Target (ferritin from Gammaproteobacteria): MIQKEMIAHLNKQLNLELFSSNLYLQMSVWCNNNKLLEGCKFFKQQSNEEMNHMYRLFDYLNDSDSTPRIGAIDAPPEHFPSFKDIIQFSYDHEKMISKRIHKISHYATEIQDYRTFHFLKWYVSEQYEEERMFKSILDRIELINSDMHGLYFIDQSLKEIRKV

Starting nanobody: QVQLQESGGGLVQAGGSLRLSCAASGNTDGIIAMGWYRQAPGKEREFVAGIIISLPEYADSVKGRFTISRDNAKNTVYLQMNSLKPEDTAVYYCAAKDFRGSVRYWGQGTQVTVSS

Modelled complex:
């Protein structure tokens, strides 16, 4: 039996994962409009992965005799100055998600909800990999000149990163 | 459930600078955007600057003069206002929203007065 306050935290997180899915889908559109073909595929796949993060919360709530609640979701930003800014934004977004996951995990221990604490371990590990992935892309961008050849090189390298 | 407290307003001569601060307290997790609106006497409240996660946006009237920044560790947003003009005189309101769309939270406002 999940406590009422924990149910509220998990539902807020569920809807934040939906926002993340929309955010990455919008970034896929940006990449396509800027002729970054592998970026388009990368962010479309990332959007799908965030949807799966949402379904994991959805299933947990249902399996715990709790009610998942789908709420209104803001439109994500459409305009970014550059591909570097998209990656920086994604990295910062994932760091914010990680902070929330850690906060909810801590709250779970505070109220002795160890089932929810155990459930959230998957998100803790997943967020580490998400942060690491975007940080690695950002580091590559910082090492390469941001001319047309460098941008193409970064775009092509995204094929390999998705395999991790 | 979120409270926003502005500070840093005051009187300044034209051409001068001020830095506004807005500290968020309460249940601040899930706030995705913070920013500033202003309202001059007899006018509608207008957007000045905002930051969505790490992406700043500015009204055309303040681009190049104002800079918004955010300290996530302190849940605080700053507005550095340079080259102030008498037209910038207004009550400046801090605003915050989460991913659900509309501005959810407003501060009480801080007066900025730019004298000629």
């Amino acid at each position: 039996m999940i406590q009422k306050e924990m149910i509220a935290h998990l539902n807020k997180q569920l809807n934040l994962e939906l926002f993340s899915s929309n955010l990455y889908l919008q970034m896929s559109v940006w990449c396509n409009n800027n002729k970054l073909l592998e970026g388009c595929k990368f962010f479309k796949q990332q959007s799908n992965e965030e949807m799966n993060h949402m379904y994991r919360l959805f299933d947990y709530l249902n399996d715990s005799d709790s009610t998942p609640r789908i709420g209104a979701i803001d439109a994500p930003p459409e305009h970014f100055p550059s591909f570097k800014d998209i990656i920086q934004f994604s990295y910062d977004h994932e760091k914010m998600i990680s902070k929330r996951i850690h906060k909810i995990s801590h709250y779970a221990t505070e109220i002795q909800d160890y089932r929810t604490f155990h459930f959230l371990k998957w998100y803790v590990s997943e967020q580490y990999e998400e942060e690491r992935m975007f940080k690695s892309i950002l580091d590559r961008i910082e090492l390469i000149n941001s001319d047309m050849h460098g941008l193409y090189f970064i775009d092509q390298s995204l094929k390999e990163i998705r395999k991790v | 459930q979120v409270q926003l407290q502005e500070s840093g307003g005051g009187l300044v001569q034209a051409g001068g600078s001020l830095r506004l601060s807005c500290a968020a307290s309460g249940n601040t997790d899930g706030i995705i955007a913070m920013g500033w609106y202003r309202q001059a006497p007899g006018k509608e409240r207008e957007f000045v600057a905002g930051i969505i996660i790490s992406l700043p946006e500015y009204a055309d009237s303040v681009k190049g003069r104002f800079t918004i920044s955010r300290d996530n560790a302190k849940n605080t947003v700053y507005l550095q206002m340079n080259s102030l003009k008498p037209e910038d005189t207004a009550v400046y309101y801090c605003a915050a929203k989460d991913f659900r769309g509309s501005v959810r939270y407003w501060g009480q406002g801080t007066q900025v007065t730019v004298s000629s």

The site on ferritin is partly helix and partly loop. The helices present hydrophobic L16, F19, F89 and M96, polar N15 and H93, acidic D92, and basic K12, R100 and K103. The loops add A72, I73, D74, P77, H79, F80 and P81.

Every structure and binding outcome here is computed, and none is measured. Numbering is sequential along each chain, with no antibody scheme. Each variant is built on and compared with the best design so far, which I call the reference. The first reference is the starting nanobody, which has no reliable placement on the target.

I53L/S54D, in CDR2, is predicted to impair binding. It moves the branch point of one aliphatic side chain and puts a negative charge beside it. Neither this variant nor the start docks convincingly, so there are no contacts to explain the difference.

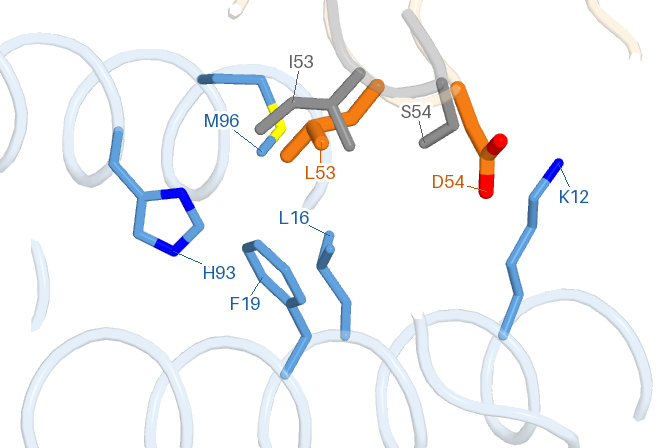
I53L/S54D near target K12, L16, F19, H93 and M96, with the old binder laid onto the new pose, old side chains in gray, new ones in orange and target residues in blue. Here and below, any dashes link polar atoms that lie close in one sampled model; a bond that most other predictions lack is treated as absent in the text.

With G30N/F99Y, predicted binding is weaker than for the start. A flexible CDR1 glycine gains an amide side chain, and a CDR3 phenyl ring gains a hydroxyl. The binder's position remains uncertain, so neither change can be tied to a particular interaction.

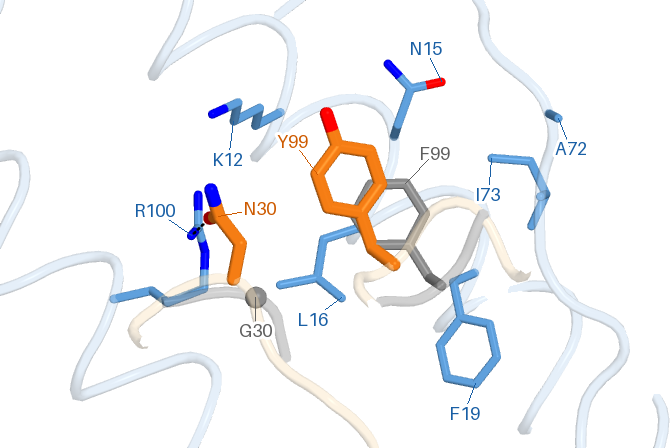
G30N/F99Y with target K12, N15, L16, F19, A72, I73 and R100.

G30T/I32M, both in CDR1, is predicted to improve binding greatly and becomes the reference. The nanobody now takes up a defined pose. Its T30 rests against target K12 and R100, whose long side chains offer nonpolar surface below their charged tips, and its M32 lies against target F19 and M96. Threonine may restrain the loop more than glycine does, while flexible methionine may fit the hydrophobic patch better than branched isoleucine. The edits arrive together, so neither can take the credit alone.

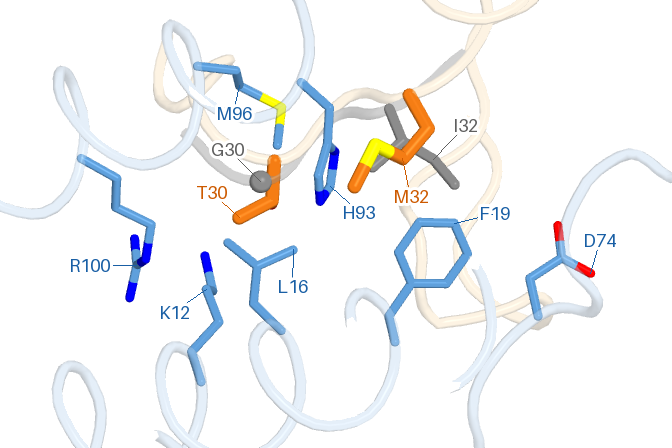
G30T/I32M with target K12, L16, F19, D74, H93, M96 and R100.

The calculation strongly disfavors L55N/R100H. In the reference, binder L55 in CDR2 nestles against target F80, P81 and F89, while binder R100 in CDR3 sits near the similarly charged target K12. The variant has no dependable pose. Easing that repulsion looks helpful on paper, so the likelier cost is putting a polar amide into a hydrophobic patch, though this pair cannot establish that.

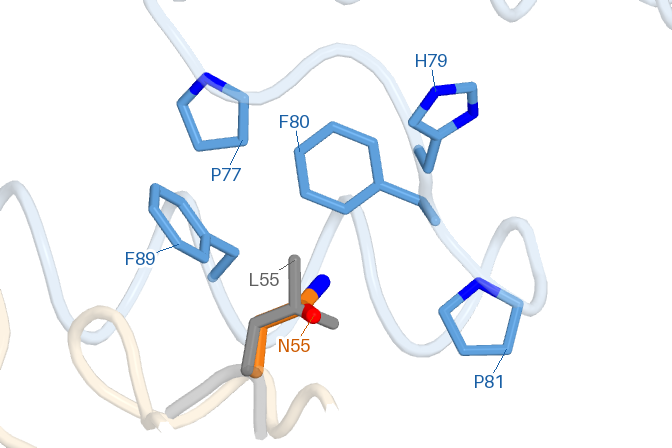
L55N beside target P77, H79, F80, P81 and F89.

F99W alone makes predicted binding much weaker. Binder F99 is central to the CDR3 interface: it contacts target K12, N15, L16 and F19, and its backbone hydrogen-bonds to the backbone of target D74. With tryptophan there, the binder can no longer be placed reliably. One reading is that the loop, with its present neighbors, cannot seat the larger ring while keeping that backbone pairing.

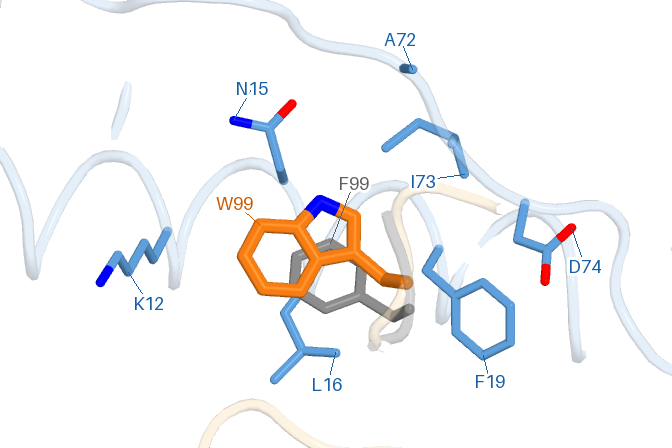
F99W among target K12, N15, L16, F19, A72, I73 and D74.

G101L, in CDR3, is predicted to destabilize the complex. The glycine only grazes target D74, and the leucine does little more, brushing target A72 and D74. The new hydrophobic side chain thus finds little to bury itself against, and it may also remove backbone freedom that the loop needs.

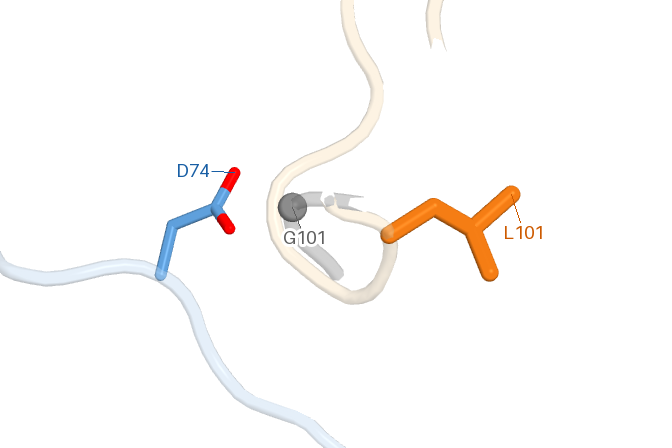
G101L next to target D74.

For D29W/I53Y, predicted binding is far weaker. In the reference, binder D29 in CDR1 lies against target R100 and forms a salt bridge with it, while binder I53 contacts target F89, D92 and H93. Tryptophan cannot supply the charge, and tyrosine needs more room than isoleucine. The variant loses its defined pose, and either edit could be responsible.

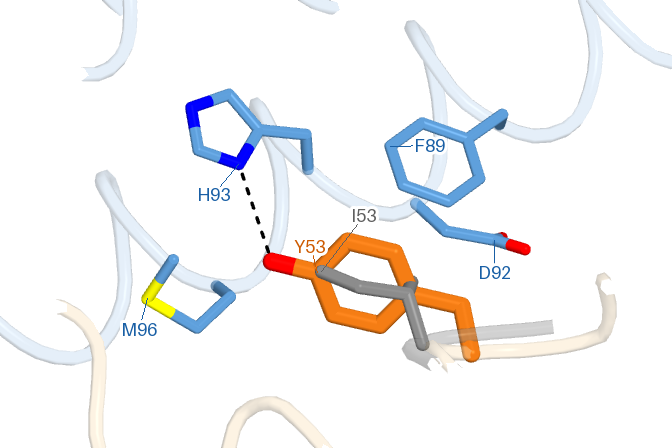
I53Y with target F89, D92, H93 and M96.

D29Y by itself is predicted to impair binding severely. This isolates position 29: exchanging the carboxylate that pairs with target R100 for a neutral aromatic ring is enough to leave the docking uncertain. The missing salt bridge is the natural explanation, although added bulk may contribute.

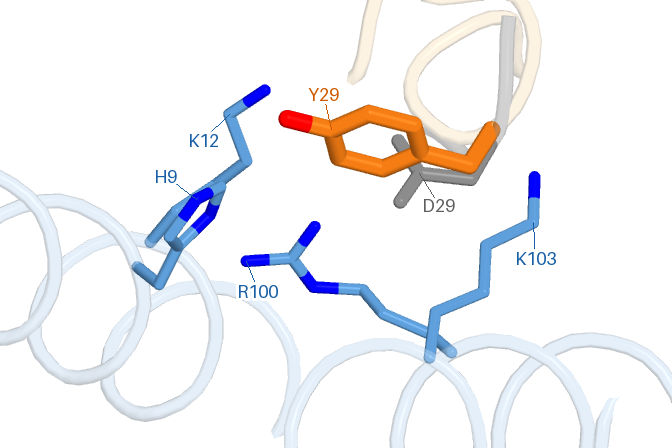
D29Y laid onto the reference pose, near target H9, K12, R100 and K103.

I53V/F99W is strongly disfavored by the calculation. Valine shortens the side chain that meets target F89, D92 and H93, and tryptophan again enlarges the ring facing target L16 and F19. No trustworthy pose emerges. Since F99W already does badly on this reference, the result says little about valine itself.

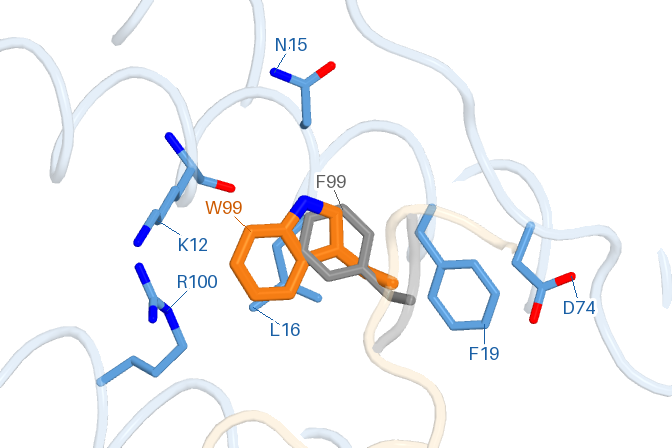
F99W with target K12, N15, L16, F19, D74 and R100.

I52H/R100T is predicted to stabilize the complex, and both edits join G30T/I32M in the reference. In CDR2, binder I52 touches target F89, whereas H52 keeps that contact and also reaches target P77. In CDR3, the arginine close to target K12 gives way to a small neutral threonine that sits against target A72. Broader packing and relief of charge repulsion are both plausible gains, but their shares cannot be separated.

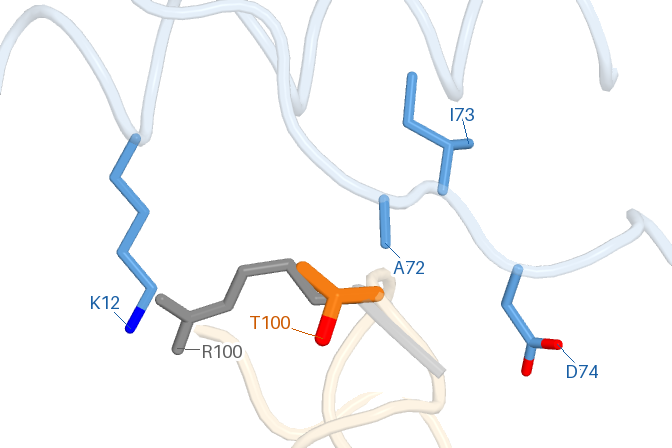
Binder R100T near target K12, A72, I73 and D74.

Predicted binding becomes much weaker with D29E/L55Y. In the updated reference, binder D29 forms salt bridges with target R100 and K103, and binder L55 fits among target P77, F80, P81 and F89. Glutamate keeps the charge but carries it farther out, while tyrosine brings a larger, partly polar ring. The binder has no settled position afterward, which suggests that at least one of these spots is sensitive to size and shape.

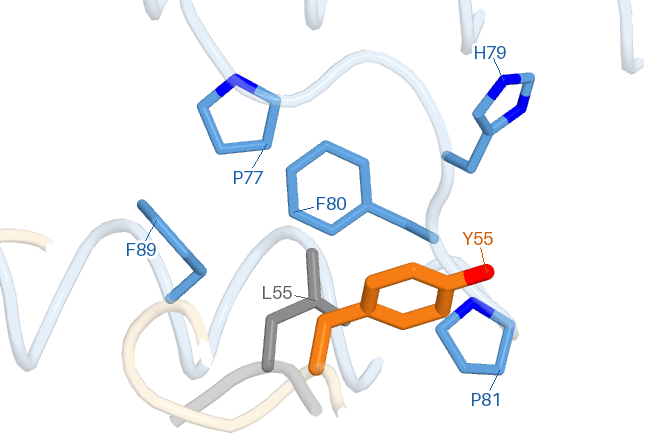
L55Y beside target P77, H79, F80, P81 and F89.

L55F/D98Y is predicted to destabilize the complex greatly. Phenylalanine keeps position 55 hydrophobic, but a rigid ring may not fit where leucine does, between the target's prolines and phenylalanines. Binder D98 in CDR3 has no persistent target contact in this reference, though replacing it could alter the loop's shape or charge balance. Without a credible pose for the variant, the cause stays open.

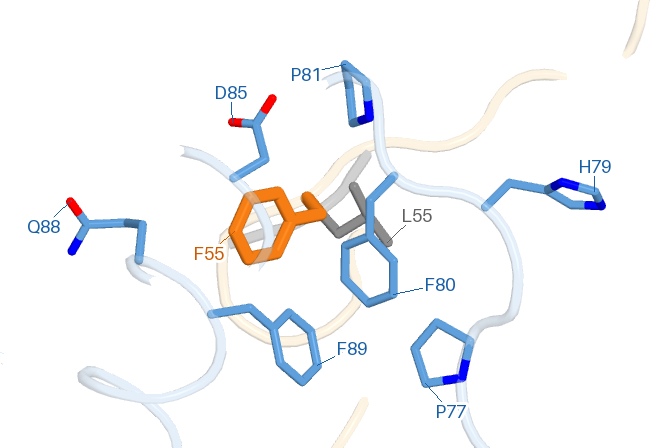
L55F laid onto the reference pose, with target P77, H79, F80, P81, D85, Q88 and F89.

F99W, now on the reference carrying I52H/R100T, makes predicted binding stronger and is kept. W99 retains the phenylalanine's contacts with target K12, N15, L16 and F19, along with the backbone pairing to target D74. It also reaches target R100 and hydrogen-bonds to the backbone of target K12, presumably through the indole NH that phenylalanine lacks. Elsewhere, binder D98 gains a salt bridge to target K12 and binder D29 settles against target K103, while binder T30 loses contact with target R100.

The same edit is strongly disfavored on the earlier reference, and the backgrounds differ only by I52H/R100T. Perhaps removing the neighboring binder arginine lets CDR3 seat the indole near target K12, though a role for H52 cannot be excluded. An edit can be worth retesting once its surroundings change.

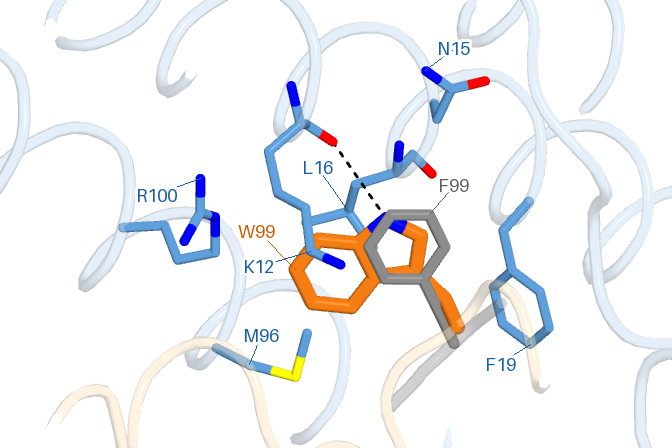
F99W among target K12, N15, L16, F19, M96 and R100.

The calculation disfavors E57K/S102V. Neither binder position, 57 in CDR2 or 102 in CDR3, holds a lasting contact with the target before or after, so the effect appears indirect. Binder T100 picks up contact with target A72, but target K12 loses its packing with binder T30, its salt bridge with D98 and its backbone hydrogen bond with W99. A shift in loop shape, or extra positive charge on a binder facing basic residues, could account for this.

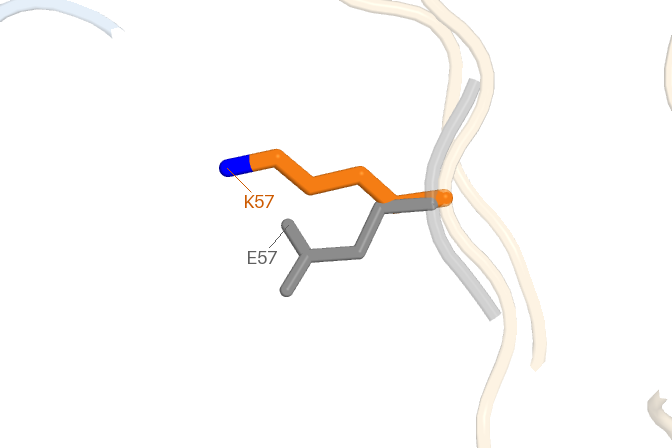
E57K, with no target residue close enough to be drawn.

V103E/R104E is predicted to impair binding sharply. These residues near the end of CDR3 make no consistent contact with ferritin, yet turning both into glutamate leaves the binder without a clear pose. Direct contacts do not explain it. Adjacent negative charges might disturb the base of the loop that presents W99.

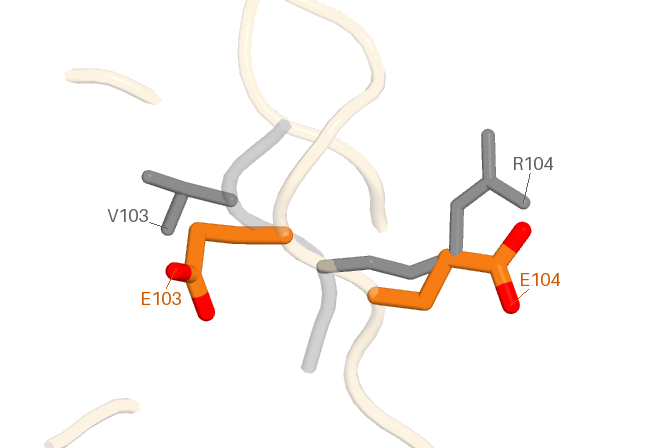
V103E/R104E, with no target residue near enough to show.

With D29Y/S54Y, predicted binding is far weaker. Binder D29 lies against target R100 and K103 and pairs with their charges, while binder S54 only skims target F89 and D92. The variant cannot be docked with confidence. This agrees with the earlier D29Y result and again points to the aspartate, although S54Y may add a cost of its own.

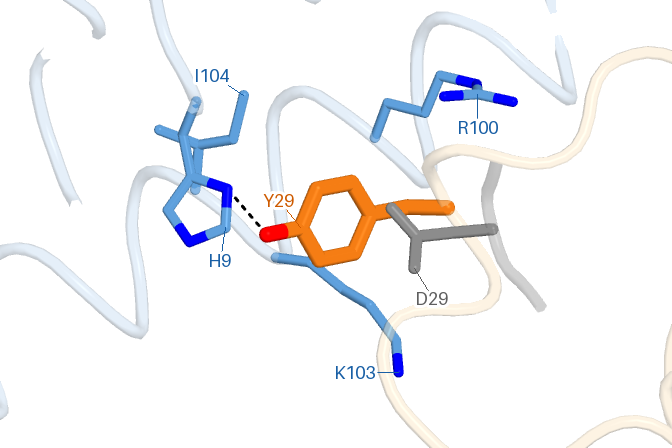
D29Y near target H9, R100, K103 and I104.

T30I/I31L is heavily disfavored by the calculation. Binder T30 rests on target K12, but I30 merely brushes target R100, and the faint contact of binder I31 with target M96 disappears with leucine. The changes extend into CDR3, where D98 loses its salt bridge to target K12, and W99 loses its hydrogen bond to that residue's backbone and its contact with target R100. CDR1 and CDR3 both meet target K12, so modest edits in one loop may well unsettle the other.

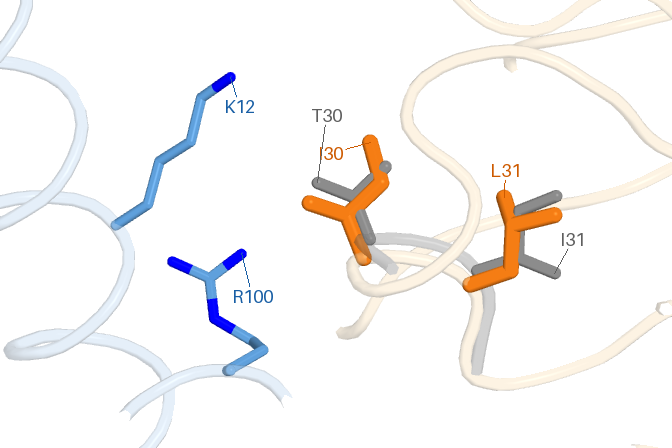
T30I/I31L with target K12 and R100.

S54Y/W99F is predicted to destabilize the complex substantially. Several contacts actually appear: binder Y54 meets target D92, I53 meets target H93, T30 meets target R100, and F99 meets target I73. However, phenylalanine gives up the tryptophan's hydrogen bond to the target K12 backbone and its contact with target R100, and binder D98 loses its salt bridge. The added packing apparently does not make up for those interactions, though the reversion's cost cannot be separated from that of S54Y.

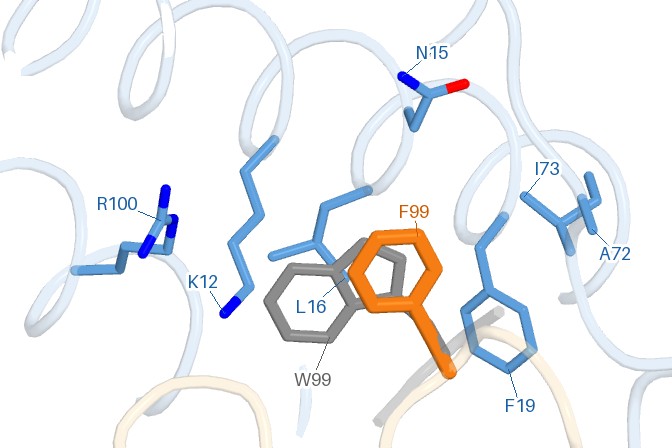
W99F among target K12, N15, L16, F19, A72, I73 and R100.

The best design overall carries G30T/I32M/I52H/F99W/R100T. Its predicted binding is much stronger than that of the start, and confidence in its modelled interface is moderate.

Final nanobody: QVQLQESGGGLVQAGGSLRLSCAASGNTDTIMAMGWYRQAPGKEREFVAGIHISLPEYADSVKGRFTISRDNAKNTVYLQMNSLKPEDTAVYYCAAKDWTGSVRYWGQGTQVTVSS

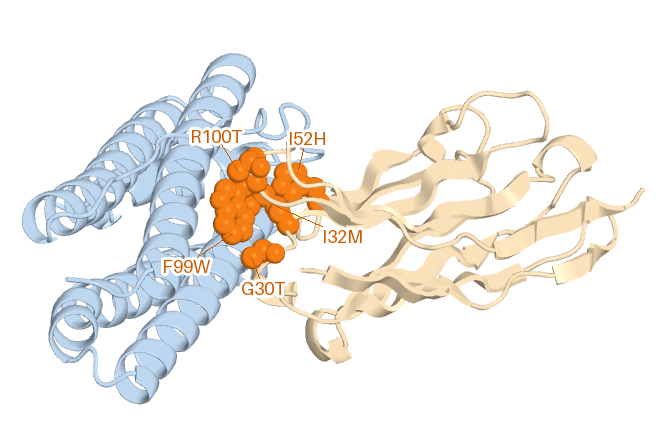
The whole final complex, with ferritin in pale blue, the nanobody in pale orange and side chains that differ from the start as orange spheres.

For this target, the predictions favor a binder that covers the hydrophobic patches and pairs with the charges around them. In CDR3, they favor an aromatic residue at 99 against target K12, N15, L16 and F19, with its backbone bonded to target D74. Tryptophan is preferred there, but only in the background carrying H52 and the small, neutral T100. Beside it, binder K97 pairs with target D74 and binder D98 with target K12.

In CDR1, the favored arrangement is an aspartate at 29 for target R100 and K103, a threonine at 30 against target K12, and a methionine at 32 on target F19 and M96. In CDR2, it is H52 with the medium-sized aliphatic residues I53 and L55, which surround target F89 and between them reach target P77, F80 and D92.

The predictions argue against aromatic residues at binder position 29, leucine in place of G101, and edits that loosen the interactions around target K12, even from a distance. On the less direct evidence of paired edits, they also disfavor polar or aromatic replacements for L55, a positive charge at binder position 100, and acidic residues at binder positions 103 and 104.